# A nanobody against bacteriohemerythrin

The target is bacteriohemerythrin from uncultured Anaeromusa sp.

Target sequence, possibly a single domain: MMKMAFMEWCDKYMLGLKEVDEQHEQLFDIVNQLHQAVVEGADQSVVGAILDDLIDYTVDHFATEERLFLAQEYPQYEEHKKEHDLLTQQALEIQEKFRAKEITVTFELLDFLSDWLKNHTTDSDLKYAQFSAISKS

Starting nanobody, numbered sequentially like the target: QVQLQESGGGLVQAGGSLRLSCAASGSFFTILEMGWYRQAPGKLRELVAAISSRGRTFYADSVKGRFTISRDNAKNTVYLQMNSLKAEDTAVYYCNAFAEVLGERGLYWGQGTQVTVSS

A model of the two together, with the target as the first chain:
């Protein structure tokens, strides 16, 4: 019997960019860890540690993508970076409110994070991957 | 501006070890990510290893388990410990930094250091 993860990593998310693909898979894994901690009713200190790890990894991941964009002179660098900056701002606000005990990690928040990551990967990052493949030829 | 200075290259026998260093200097900068690339004659430049300002690392499959990247934030220095060296590791190794200077992000490259592995 197959157990379904909250976020299923599969071939449709593969961009063909090894460093980015590994990081996207890791981001899926951290979101799944956060989801599991919420499902199990884990202590708020445990949930908070996973949330912090997710935010830290996301910031590092965006830096990696932006390095790649500059290295290849990606024409949509600024537009893509604006998406990164907006999510980073939202994530830091969530982190601040969580630490102040103003919010908890809800299934609605998990759905937001899941949808954002899926949509960013299959839209904005895919556009970069397509540009990168053409530039090599 | 950020200047990168590599050191530690040289000639080594197969199975041996080398440690590369790269120090970043300049004014008004924050390092976001540093890494090592290499280029052998007639080949494209390839990423070997990268490390974020938070210490998260990435390695090319060809070096995983043999090379270790590390950093010293107080010195703005990154190191590449290269163990179990093979002939195919022979290349010029370039230090790279992704950095923010006065709010503007850019890429910076060192001049390269030669690593030669003899059999």

All structures here are computed, and each effect comes from comparing predicted interfaces rather than from measurement.

## Contacts from the three CDRs

Step 1 is E33D. In the nanobody's CDR1, Glu33 lies against the target's Thr64 and Arg67, with a hydrogen bond to the first and a salt bridge to the second, close to the like-charged Glu19. The replacement is predicted to be strongly deleterious, and the starting design remains the reference. No reliable binding mode emerges. Aspartate keeps the charge but is one carbon shorter, so reach probably matters.

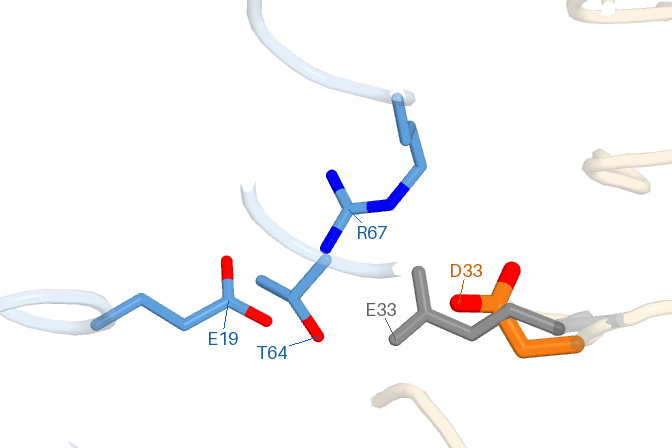
E33D overlaid on the earlier pose near target Glu19, Thr64 and Arg67, with the old side chain gray, the new one orange and target residues blue. Only one of the repeated predictions is pictured each time, with dashes for its possible hydrogen bonds; the text goes by what most predictions agree on, which may be fewer bonds.

Step 2, F58Y, adds a hydroxyl to a CDR2 ring that rests on the target's Lys18, Glu19 and Glu22. A large loss is predicted, and the complex becomes uncertain. The ring may lie along the carbon stems of these charged side chains, with little room for a polar tip.

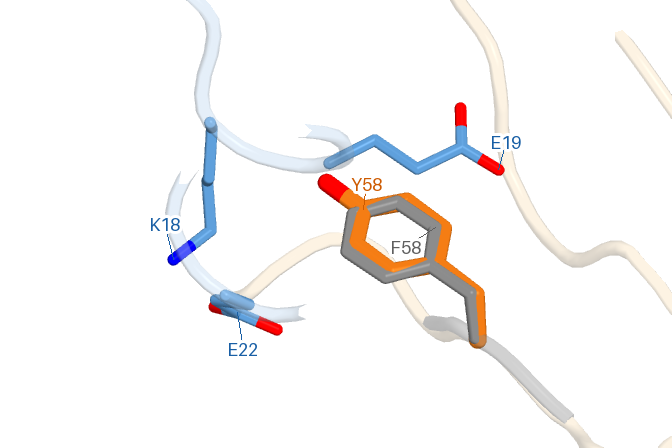
F58Y superimposed on the earlier pose, with target Lys18, Glu19 and Glu22.

Step 3 makes L107A in CDR3, where leucine touches the target's Arg67, Leu70 and Ala71. This variant is expected to be a much weaker binder. Its placement is unresolved, but a lone methyl group presumably leaves this largely nonpolar patch uncovered.

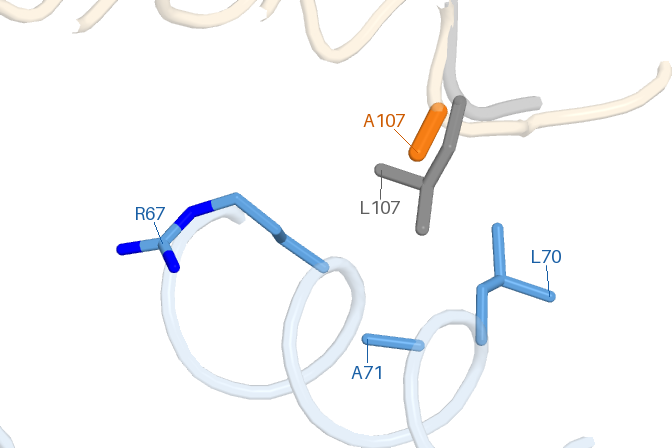
L107A on the earlier pose, beside target Arg67, Leu70 and Ala71.

In step 4, F58M exchanges the ring over the target's Lys18, Glu19 and Glu22 for a flexible chain. The change is predicted to be very harmful, leaving no dependable pose. Methionine is also hydrophobic, which suggests that the site needs phenylalanine's flat shape as well.

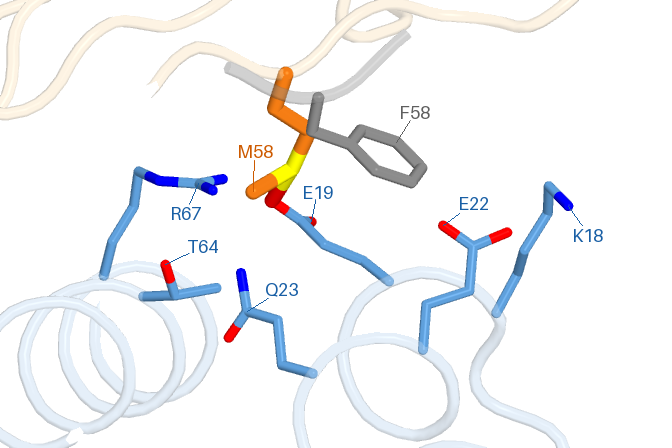
F58M with target Lys18, Glu19, Glu22, Gln23, Thr64 and Arg67.

Step 5, L107F, enlarges the side chain that meets the target's Arg67, Leu70 and Ala71. The prediction is again a large loss, with no clear docking arrangement. Since alanine also fares poorly, leucine's intermediate size and branched shape seem to suit the patch.

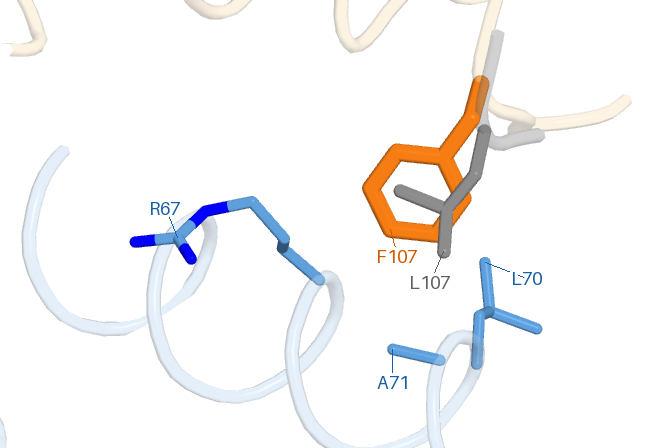
L107F next to target Arg67, Leu70 and Ala71.

Step 6 combines M34E/F98L. Met34 in CDR1 has no lasting contact with the target, while Phe98 in CDR3 covers its Ala63, Glu66, Arg67 and Leu70. The pair is predicted to be deleterious, though less severely than the preceding edits. The pose is uncertain, and the loss cannot be assigned to either replacement.

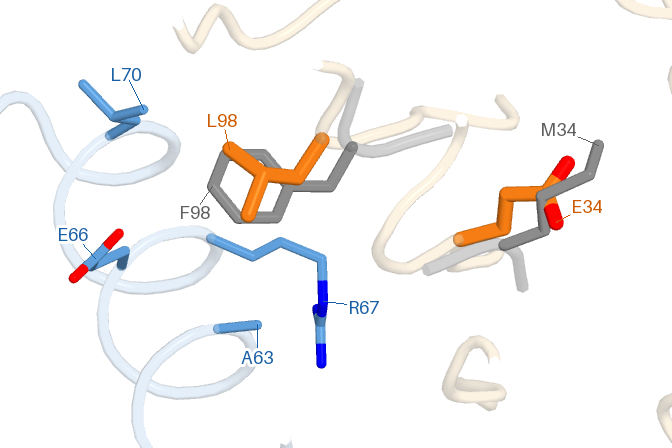
M34E/F98L, with target Ala63, Glu66, Arg67 and Leu70.

Step 7, E33D/F98L, shortens the acid bonded to the target's Thr64 and Arg67 and removes the ring spanning Ala63, Glu66, Arg67 and Leu70. Much weaker binding is expected, and no convincing complex forms. E33D alone has a similarly large effect, so this says little about Leu98.

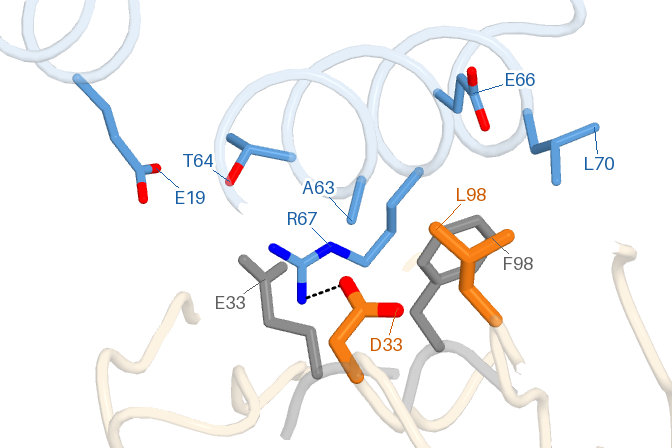
E33D/F98L with target Glu19, Ala63, Thr64, Glu66, Arg67 and Leu70.

## Around the target's Arg67

Step 8 is N96T, at the base of CDR3, where Asn96 only grazes the target's Arg67. The replacement is predicted to be highly beneficial, and this variant becomes the reference. Thr96 makes no persistent target contact, but the nanobody's framework residue Leu47 now leans on Arg67. The effect is probably indirect: β-branched threonine suits a β-strand and may help the surrounding side chains settle around the arginine.

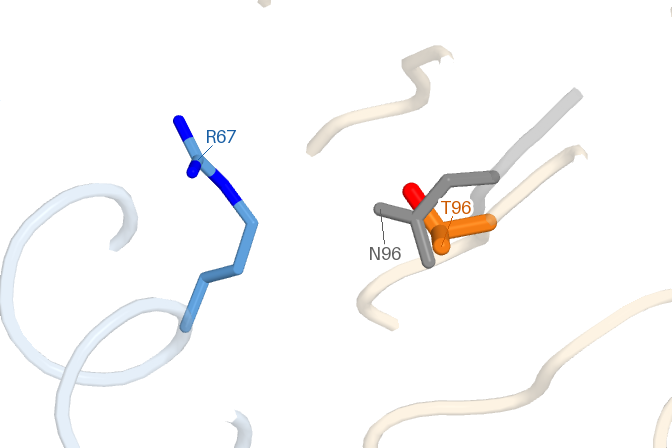
N96T beside target Arg67.

Step 9 applies E33D to the new reference, whose Glu33 still bonds to the target's Thr64 and Arg67. A large predicted loss follows, with no trustworthy pose. Thr96 apparently does not relieve the need for the longer acid.

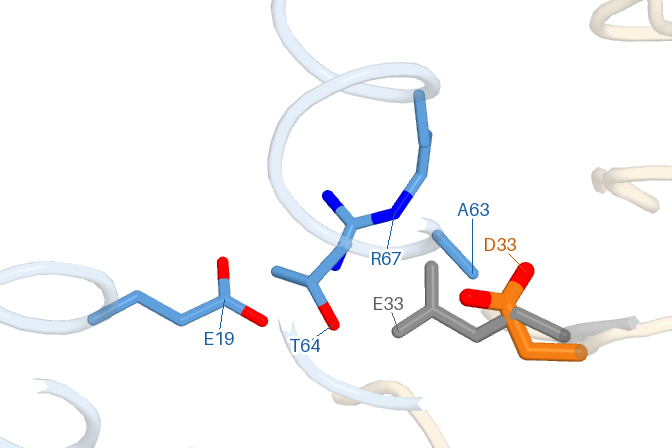
E33D overlaid on the earlier pose, with target Glu19, Ala63, Thr64 and Arg67.

## The flanking CDR3 and CDR2 contacts

Step 10, R105I, replaces a CDR3 arginine that forms a salt bridge with the target's Glu66 and lies against Lys81, despite their shared charge. The edit is predicted to be very harmful, and the nanobody's position is left in doubt. Isoleucine removes any repulsion from Lys81, but losing the bridge probably costs more.

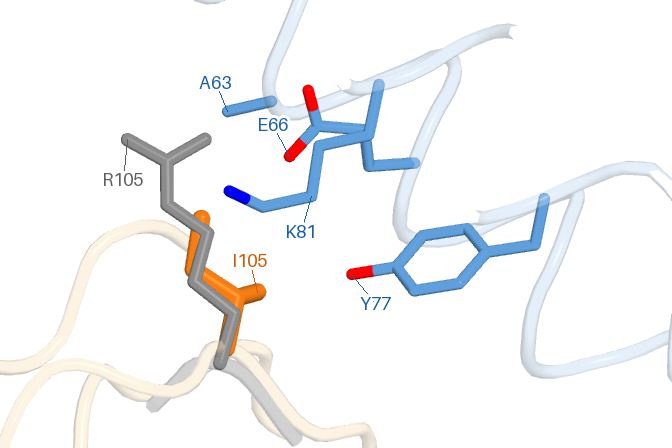
R105I on the earlier pose, near target Ala63, Glu66, Tyr77 and Lys81.

Step 11 makes F58W. In this reference, Phe58 sits on the target's Lys18 and Glu19. The tryptophan variant is expected to bind far more weakly and has no well-defined pose. Taken with tyrosine and methionine, this suggests a close fit for a plain phenyl ring, which neither aromaticity nor hydrophobicity alone reproduces.

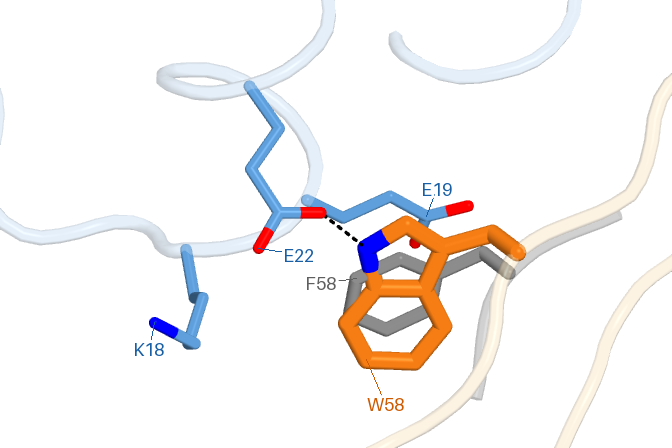
F58W beside target Lys18, Glu19 and Glu22.

In step 12, R105F puts a ring in place of the arginine that pairs with the target's Glu66 and touches Lys81. The result is a large predicted loss, without a credible complex. Neither hydrophobic replacement can pair with Glu66, which points to a need for a long, positive side chain.

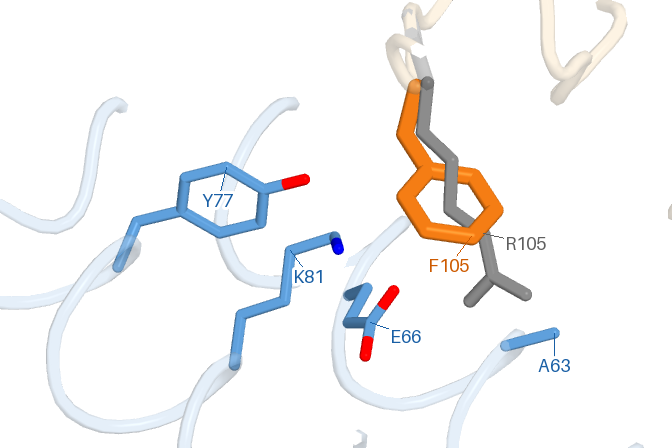
R105F superimposed on the earlier pose, with target Ala63, Glu66, Tyr77 and Lys81.

## The center of the interface

Step 13 introduces M34E/F98L, now alongside Thr96. Met34 still has no regular target contact, and Phe98 spans the target's Ala63, Glu66, Arg67 and Leu70. This time the pair is predicted to be helpful, and both replacements enter the reference. Glu34 also makes no sustained contact, and Leu98 touches only Ala63, so the contacts do not explain the gain, and neither edit can be credited alone. Only N96T separates this step from step 6, showing how a predicted effect can reverse with its background.

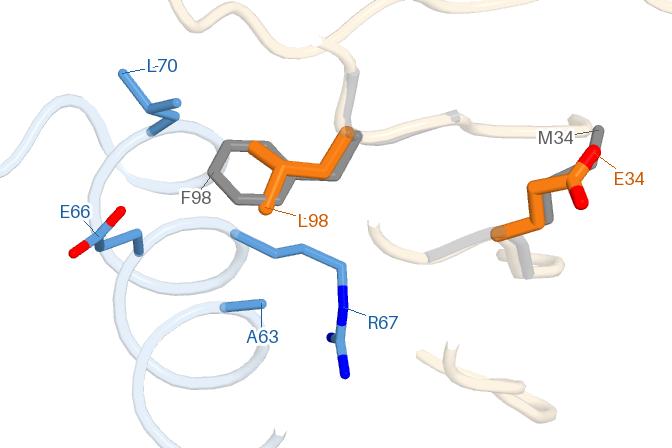
M34E/F98L near target Ala63, Glu66, Arg67 and Leu70.

Step 14, L98R, puts a positive charge where leucine meets the target's Ala63. It is predicted to be strongly deleterious, and no reliable pose is found. The target's Glu66 might offer a partner, but its Arg67 is also nearby, and a long cation may be crowded or repelled there.

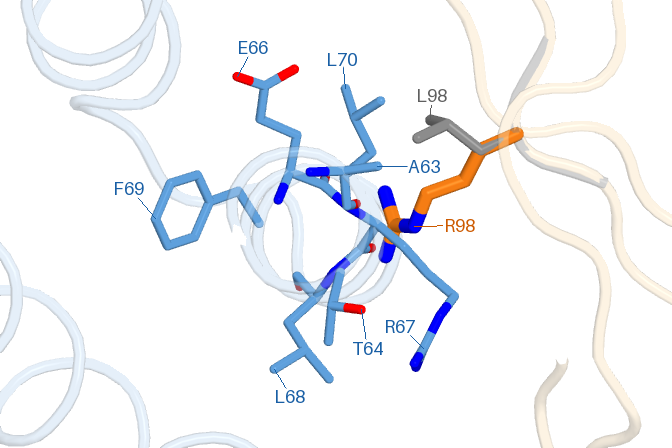
L98R on the earlier pose, with target Ala63, Thr64, Glu66, Arg67, Leu68, Phe69 and Leu70.

Step 15 makes E33D in the current reference, where Glu33 retains its bonds to the target's Thr64 and Arg67. Once more, a far weaker binder is expected. Asp33 does form a salt bridge with Arg67, but in a different pose and without the Thr64 hydrogen bond. The shorter acid seems unable to hold both partners, so keeping a salt bridge need not mean keeping the interface.

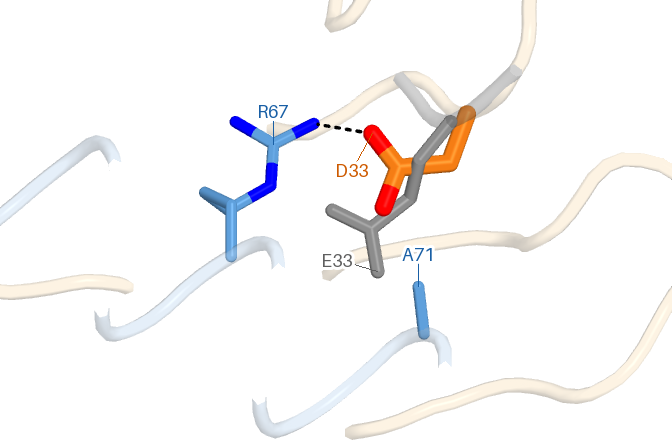
E33D with the old binder laid onto the new pose, near target Arg67 and Ala71.

## The acidic patch and the neighboring helix face

Step 16 is R54H in CDR2, where Arg54 lies against the target's Asp56 and Asp60 and forms salt bridges with both. The replacement is predicted to be beneficial and is carried into the reference. His54 still touches both aspartates, trading the bridges for a hydrogen bond to Asp60, while the nanobody's Leu98 gains contact with the target's Glu66. The compact ring may allow a closer fit that outweighs the lost charge pairing.

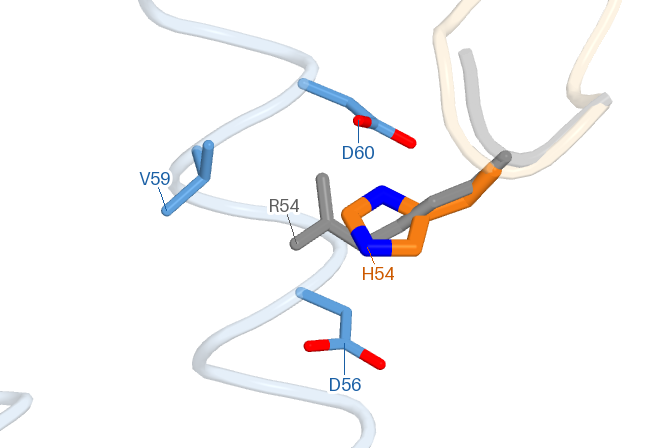
R54H with target Asp56, Val59 and Asp60.

Step 17 joins E33Q/L98K. Glu33 bonds to the target's Thr64 and Arg67, and Leu98 rests on its Ala63 and Glu66. The combination is predicted to be very harmful, with no secure placement, and the reference stands. Glutamine cannot form the salt bridge, and lysine brings a positive charge near Arg67, as arginine does in step 14. Either or both could be responsible.

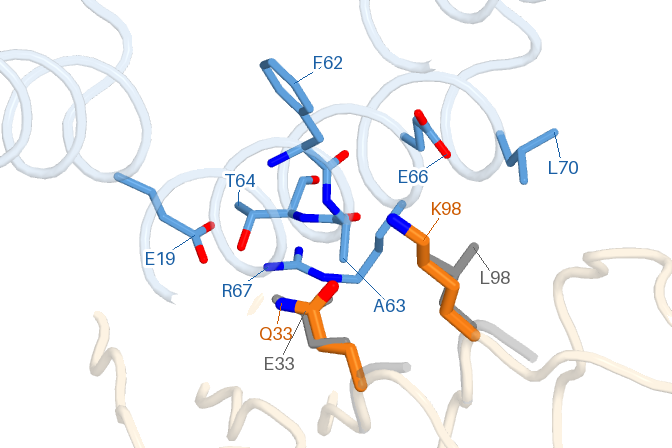
E33Q/L98K overlaid on the earlier pose, with target Glu19, Phe62, Ala63, Thr64, Glu66, Arg67 and Leu70.

## What the target asks of a binder

The best design carries M34E/R54H/N96T/F98L. It has a confidently modelled interface and is expected to be a much stronger binder than the starting nanobody.

Its sequence is: QVQLQESGGGLVQAGGSLRLSCAASGSFFTILEEGWYRQAPGKLRELVAAISSHGRTFYADSVKGRFTISRDNAKNTVYLQMNSLKAEDTAVYYCTALAEVLGERGLYWGQGTQVTVSS

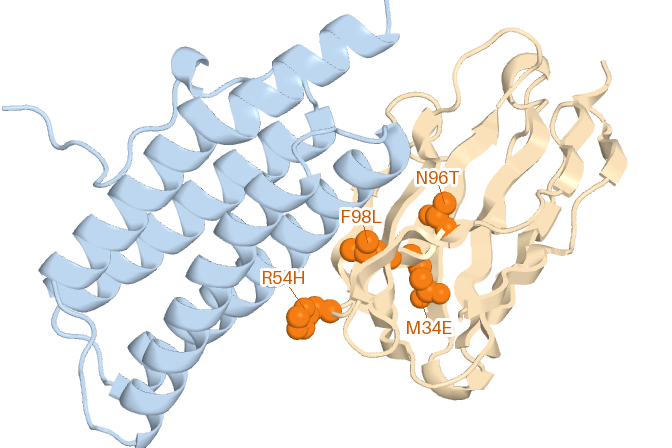
The whole final complex, with the target pale blue, the binder pale orange and side chains that differ from the start as orange spheres.

The predictions favor a binder built around the target's helical face at Arg67. On the nanobody, they favor glutamate at 33, long enough to reach both Thr64 and Arg67, and leucine at 107, over Arg67, Leu70 and Ala71. They also favor phenylalanine at 58, against Lys18 and Glu19, and arginine at 105, paired with Glu66. At 54, histidine is preferred to arginine against Asp56 and Asp60. Threonine at 96 helps without a steady contact of its own, and Glu34 with Leu98 is favored only in its presence.

Other modelled contacts are never varied, so their importance is unknown. These include nanobody Tyr37 and Leu47 with the target's Arg67, Ser52 with Asp60, Arg56 with Asp53 and Asp60, and Asp61 with Lys18.

The predictions argue against shortening the acid at 33, putting alanine or phenylalanine at 107, making 105 hydrophobic or placing a positive charge at 98. At 58, they disfavor even close relatives of phenylalanine.